# A nanobody against a Pedobacter cryoconitis isomerase

Our starting design is a 122-residue nanobody that rests its CDR1 and CDR2 loops against a helical stretch of the target, while CDR3 reaches neighboring strands and loops. The target is an isomerase from Pedobacter cryoconitis, possibly just one domain of it. All the structures and binding effects we will see are computed, not measured, and may be mistaken.

Target sequence: MQTIEESITQYGKAWSTKGLENIKMALKNCWTPVSTYVDTQNDMITGIDDLAAHINELHEQTPGNKLQQLSKVDHHHNSGRFSWEFTGPDGKKIPGMDFLEFNDQNQITSIVGFFGPFTDL

Starting nanobody: QVQLQESGGGLVQAGGSLRLSCAVSGSFLYYPVMDWYRQAPGKQRELVASLGLRGKTNYADSVKGRFTITRDNAKNTVYLQMNSLKPEDTAVYYCHAKITPLGSREPPEDYWGQGTQVTVSS

A model of the two together, with the target as the first chain:
Amino acid sequence: MQTIEESITQYGKAWSTKGLENIKMALKNCWTPVSTYVDTQNDMITGIDDLAAHINELHEQTPGNKLQQLSKVDHHHNSGRFSWEFTGPDGKKIPGMDFLEFNDQNQITSIVGFFGPFTDL
Amino acid sequence: QVQLQESGGGLVQAGGSLRLSCAVSGSFLYYPVMDWYRQAPGKQRELVASLGLRGKTNYADSVKGRFTITRDNAKNTVYLQMNSLKPEDTAVYYCHAKITPLGSREPPEDYWGQGTQVTVSS
């Protein structure tokens, strides 16, 4: 049985993988048919096929992009968070973080992504 | 800055075909929805075709089966293939997108092209 840390590693690999079928395969053990993804720029996406299609579209629209996990997964009570960095095709870097929920099999059931650094007071 | 530029309009006889193009340029992260609208003289601007996430399309009833919206992500270009054109398709055609520029925290903004004239003669 994989840990939530391993599930997040597989999830991150999906975002670094090219090709729709390869992305689906990378999500197979960390995502479920009812898992949801939403971020600052996208309405809710449900399930493996639709998330894989979204990741594939991002790669096609931003060739050469890189999405890199920058922190360990901080988690408790089936919820967690981690930070990441997106590098666009022009080399611009955007930090972000994900909030997640996961089930007792350590499959990710929801991701809420936030782009950009926290805003100072 | 994000810009949308239409091309491919012109004069065509009824029953003919045209393909419109909308090129998107500038810094941006992602544009999940691209639309084509049209406006005939004396009428309100109306949605013609929409292309959303995962290739989901929606068409005005008046153009279903005749018009097809597609996207070439490598060229950042959206197309409207218009077949079996009728005089009532005569209008200025506008492309539209909701885009968030790369690095922006703001909600997606609406962007419009300048429009391209399509004239269908009898």

Numbering runs sequentially along each chain, without an antibody scheme. The binder's Tyr30, Arg54 and framework Asn73 line the target's helical stretch from Ala53 to Gln61. In CDR3, Thr100 meets target Gln41, Leu102 lies on Phe86 and Ile94, and Arg105 hydrogen-bonds to Pro117 and Thr119. Each new design is made from, and compared with, the best so far, which we call the working design.

## Ser104→Lys

We begin in CDR3, where Ser104→Lys is expected to reduce affinity. The serine only grazes target Gln41, and with lysine the nanobody cannot be placed reliably. So light a contact does not explain the loss, and we keep serine.

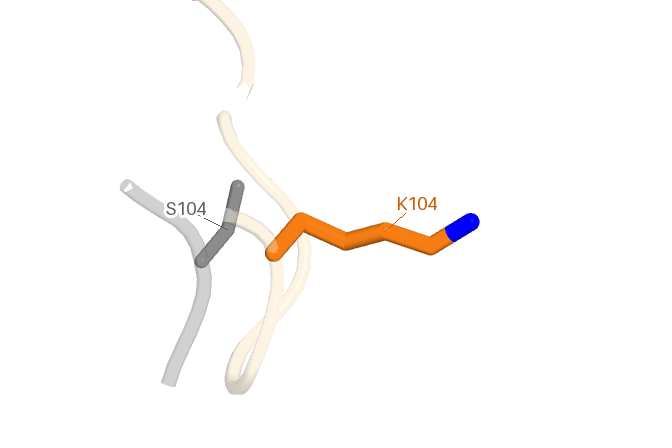
Ser104→Lys overlaid on the earlier pose, with the old side chain gray, the new one orange and no target residue (blue in these close-ups) near enough to draw. Dashes in these pictures mark polar contacts in a single prediction; the text counts only contacts that most of the models share.

## Arg54→Tyr

In CDR2, Arg54→Tyr is disfavored by the calculation. Arginine lies against target Asp50 and Ala53, and its backbone hydrogen-bonds to Glu57. The tyrosine design has no dependable pose, perhaps because this arrangement benefits from a positive charge near Asp50. Arginine stays.

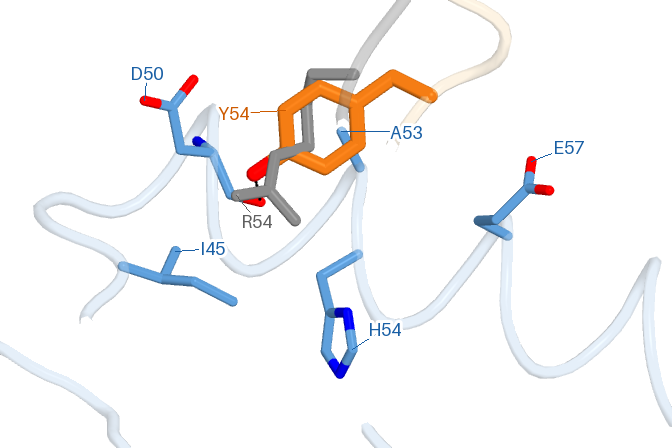
Arg54→Tyr with target Asp50, Ala53, His54 and Glu57.

## Leu102→Asp

Leu102→Asp is expected to reduce affinity. This CDR3 leucine covers Phe86 and Ile94 on the target's strands, whereas aspartate leaves the binding mode uncertain. Burying a carboxylate against nonpolar side chains is costly, which probably explains why leucine keeps its place.

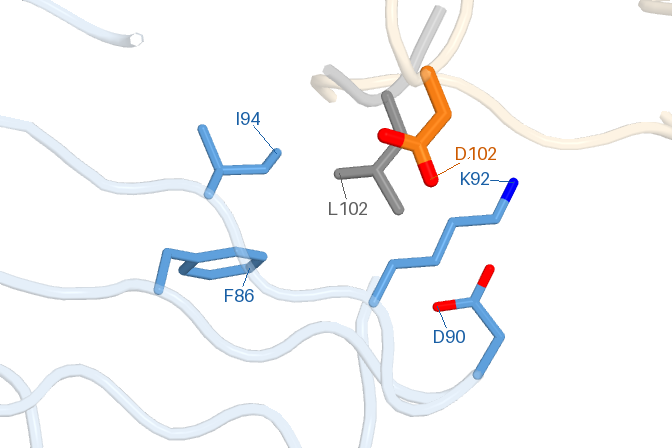
Leu102→Asp overlaid on the earlier pose, near target Phe86 and Ile94.

## Tyr30→Asp

The calculation disfavors Tyr30→Asp in CDR1. The ring rests against target His54 and Gln61, and no convincing complex emerges with aspartate. It likely offers too little surface and puts negative charge near target Glu57. We retain tyrosine.

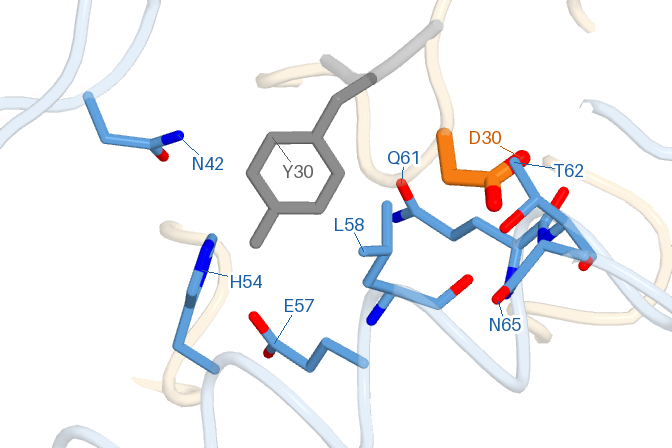
Tyr30→Asp overlaid on the earlier pose, near target His54, Glu57, Leu58 and Gln61.

## Pro32→Arg

Also in CDR1, Pro32→Arg is expected to enhance affinity. Proline merely brushes target Gln41 and Asn42, but arginine hydrogen-bonds to the Gln41 backbone, plausibly anchoring the loop. The interface shifts too: binder Tyr30 trades target His54 for Glu57, Leu53 also meets Glu57, and Arg54 leaves Asp50. This becomes the working design.

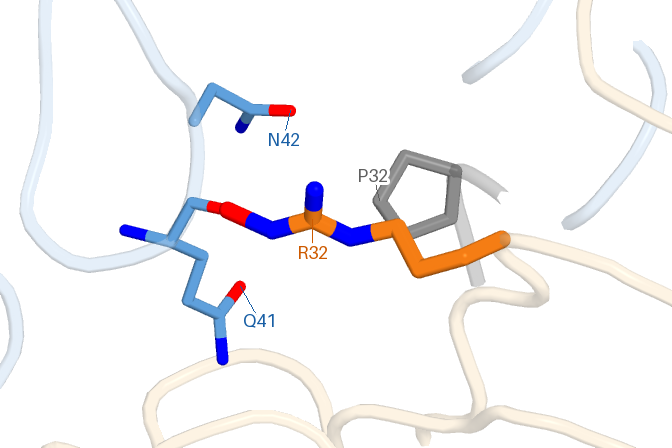
Pro32→Arg beside target Gln41 and Asn42.

## Tyr30→Phe

Tyr30→Phe leaves predicted affinity essentially unchanged. Both rings contact target Glu57, Leu58 and Gln61, suggesting that the ring does the work and the hydroxyl adds little. With nothing gained, tyrosine remains.

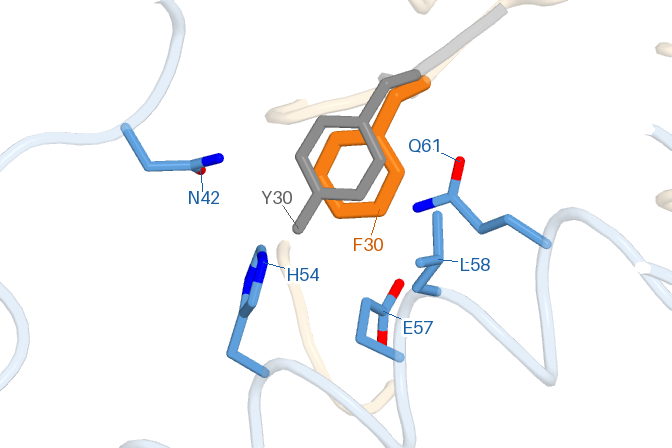
Tyr30→Phe with target Glu57, Leu58 and Gln61.

## Ser27→Ala

Ser27→Ala is strongly disfavored by the calculation. This CDR1 serine hardly reaches target Asp90, yet with alanine the pose becomes unreliable. The contacts cannot account for that, although the hydroxyl might help shape the loop. We keep it.

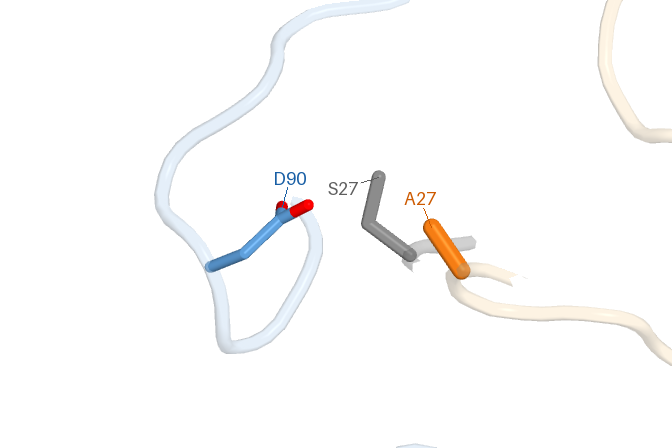
Ser27→Ala near target Asp90.

## Thr100→Gln

The calculation favors Thr100→Gln in CDR3. Threonine simply leans on target Gln41, while glutamine keeps that contact and adds a hydrogen bond. Its longer reach and its amide seem to suit this polar partner, and we carry it forward.

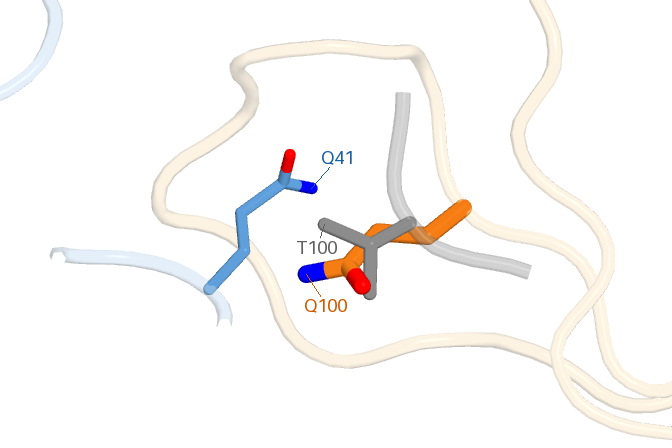
Thr100→Gln beside target Gln41.

## Phe28→Lys

Phe28→Lys is expected to reduce affinity sharply. The CDR1 phenylalanine nestles among target Phe86, Gly88, Asp90, Lys92 and Ile94, and lysine yields no trustworthy pose. A charge is probably unwelcome on this partly hydrophobic patch, so the mutation is dropped.

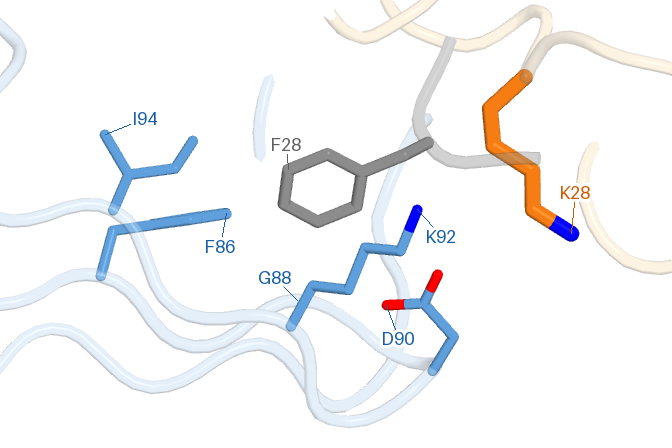
Phe28→Lys overlaid on the earlier pose, among target Phe86, Asp90, Lys92 and Ile94.

## Arg32→Pro

Restoring the original residue, Arg32→Pro, is heavily disfavored by the calculation. Arginine now hydrogen-bonds to target Asn42 as well as the Gln41 backbone, while proline makes no lasting contact. Binder Tyr30 picks up those partners, but Tyr31, Leu53 and Asn73 lose contacts with the target's helical stretch. Arginine appears to steady the wider interface, and it stays.

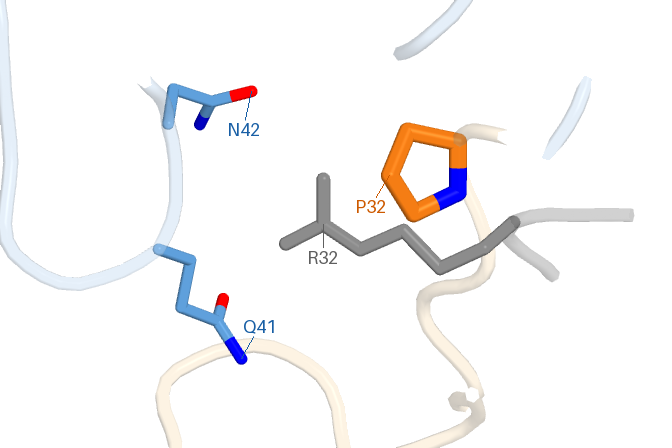
Arg32→Pro beside target Gln41 and Asn42.

## Arg54→Tyr with Arg32 and Gln100 present

On this background, Arg54→Tyr is expected to enhance affinity. Arginine's side chain contacts only target Ala53, whereas the ring spreads across Ala53, His54 and Glu57, and the backbone bond to Glu57 survives. Why the reversal? Possibly arginine, having left target Asp50, now has less to lose. Tyrosine joins the working design.

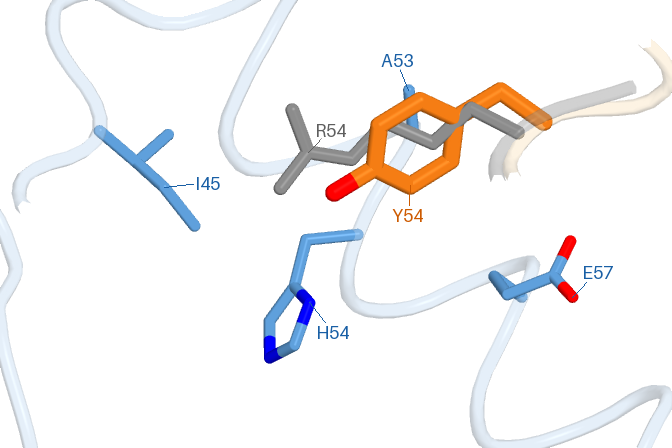
Arg54→Tyr with target Ala53, His54 and Glu57.

## Phe28→Asp

With Phe28→Asp, the calculation expects greatly reduced affinity. The ring's contacts around target Phe86 and Ile94 give way to an uncertain pose. Both charges have now fared badly, which suggests that the nonpolar surface is what opposes them. We set aspartate aside.

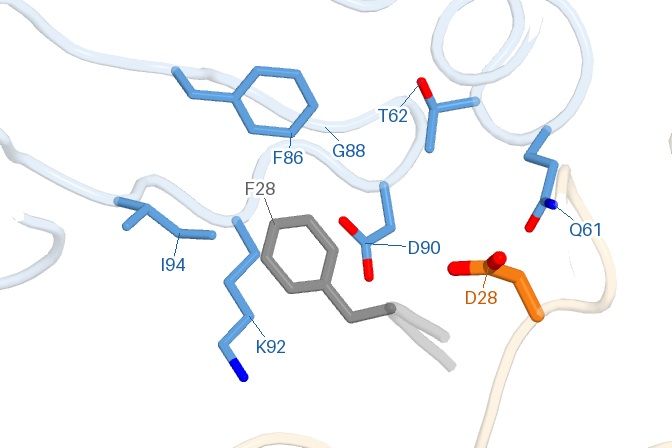
Phe28→Asp overlaid on the earlier pose, among target Phe86, Asp90, Lys92 and Ile94.

## Tyr54→Arg + Gln100→His

The pair Tyr54→Arg + Gln100→His is strongly disfavored by the calculation. Arginine gives up the ring's packing against target His54 and Glu57. Histidine hydrogen-bonds to target Gln41, which glutamine by now only leans on, and binder Arg105 gains a bond to the target's Pro117 backbone. Undoing the tyrosine gain likely contributes to the loss, but histidine is not tested alone. Neither mutation is kept.

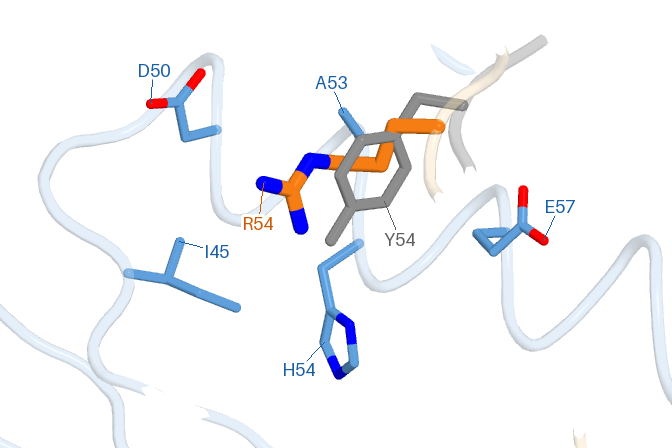
Tyr54→Arg with target Ala53, His54 and Glu57.

## Phe28→Gly + Gly103→Met

Together, Phe28→Gly + Gly103→Met are expected to enhance affinity. Position 28 surrenders its packing and only skims target Asp90. Methionine in CDR3 preserves the backbone bond to target Gln41 and reaches Trp84, Phe86, Ile94 and Phe115. Elsewhere, binder Tyr54 gains a hydrogen bond to target His54, Arg105 engages Gly116 and Pro117, and Tyr30 loses Glu57.

Coverage of the hydrophobic patch thus passes from CDR1 to CDR3. Glycine may make room for methionine, but we cannot credit either separately. Both go forward.

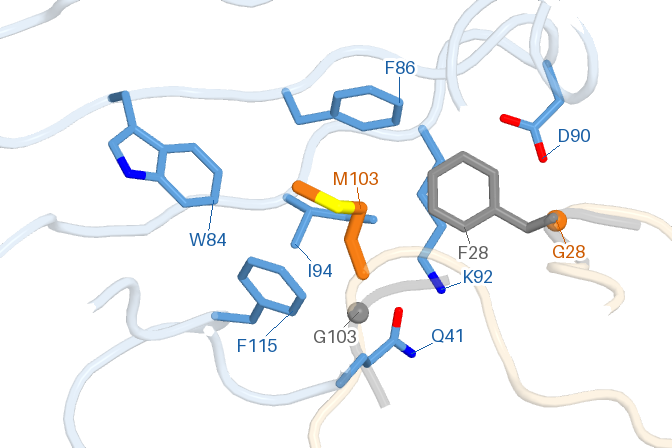
Phe28→Gly + Gly103→Met around target Trp84, Phe86, Ile94 and Phe115.

## Arg105→Phe

Arg105→Phe is disfavored by the calculation. This CDR3 arginine lies along target Thr40 and Gly116 and hydrogen-bonds to the Pro117 backbone. Phenylalanine scarcely meets Thr40, and binder Tyr30 loses target Leu58. These target loops seem to prefer a flexible hydrogen-bond donor, so arginine remains.

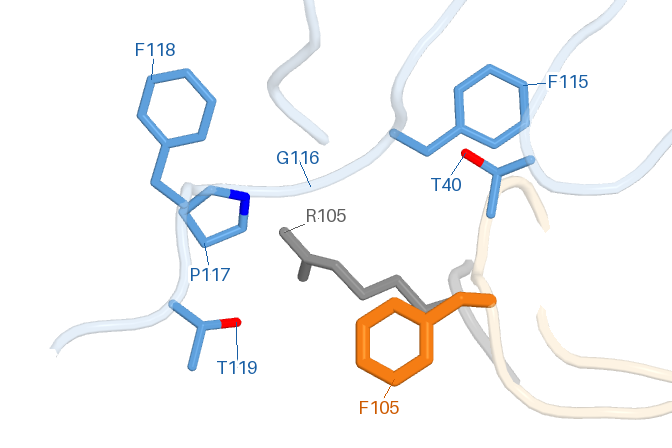
Arg105→Phe near target Thr40, Gly116 and Pro117.

## Arg32→Trp

The calculation expects Arg32→Trp to reduce affinity substantially. Arginine hydrogen-bonds to target Asn42, and with tryptophan no reliable pose is found. A rigid indole may be unable to reproduce that geometry. The working design stands.

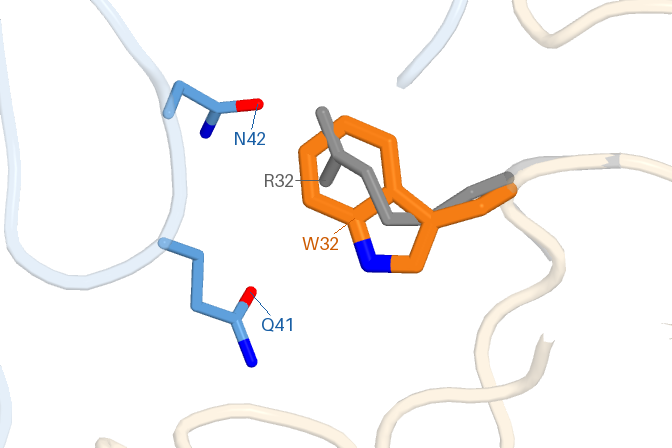
Arg32→Trp overlaid on the earlier pose, beside target Gln41 and Asn42.

## Arg32→His

For Arg32→His, the prediction is much reduced affinity. Arginine's bond to target Asn42 again gives way to an unresolved pose. Histidine can donate hydrogen bonds but is shorter and mostly neutral, so reach or charge may matter. We keep arginine.

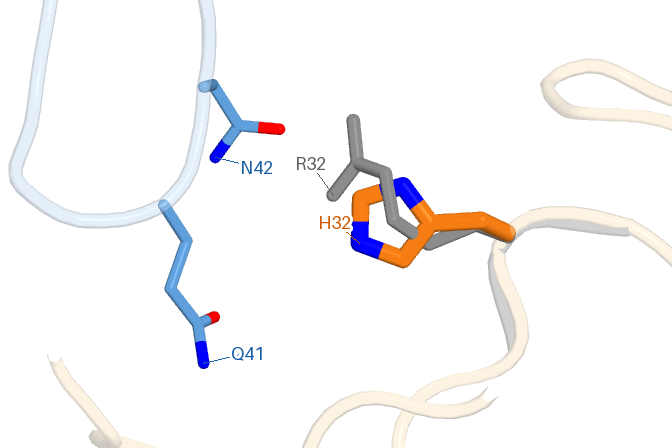
Arg32→His overlaid on the earlier pose, beside target Gln41 and Asn42.

## The resulting design

The best design carries Phe28→Gly + Pro32→Arg + Arg54→Tyr + Thr100→Gln + Gly103→Met. The calculation favors it strongly over the start and models its interface with confidence.

Final nanobody: QVQLQESGGGLVQAGGSLRLSCAVSGSGLYYRVMDWYRQAPGKQRELVASLGLYGKTNYADSVKGRFTITRDNAKNTVYLQMNSLKPEDTAVYYCHAKIQPLMSREPPEDYWGQGTQVTVSS

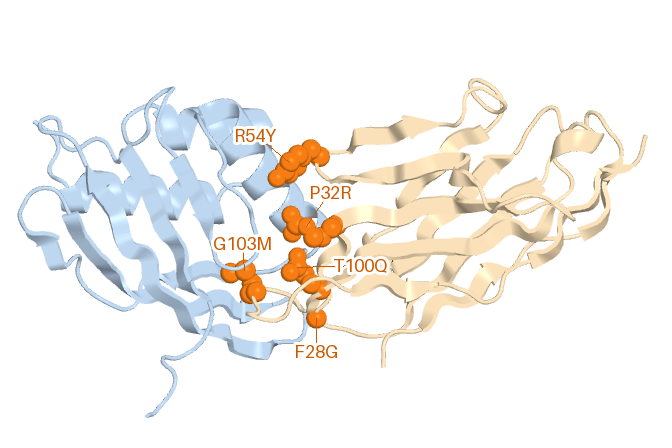
The final complex, with the target pale blue, the binder pale orange and the mutated side chains as orange spheres.

## What this target wants

On the target's Gln41–Asn42 loop, the predictions favor polar partners: binder Arg32, Gln100, and backbone hydrogen bonds from residues 101, 103 and 104. On the strands around target Phe86, they favor nonpolar cover from Leu102 and Met103, the latter paired with Gly28.

Along the helical stretch, they favor an aromatic ring at binder position 30 and, once Arg32 and Gln100 are present, tyrosine at 54. The framework helps here too, with Arg71 forming a salt bridge to target Glu57 and Asn73 bonding to the Glu60 backbone. Near target Pro117, arginine is preferred to phenylalanine at binder position 105.

The predictions argue against charges at binder position 28, aspartate at 30 or 102, and proline, tryptophan or histidine at 32. They also favor keeping Ser27 and Ser104, however lightly those side chains touch the target.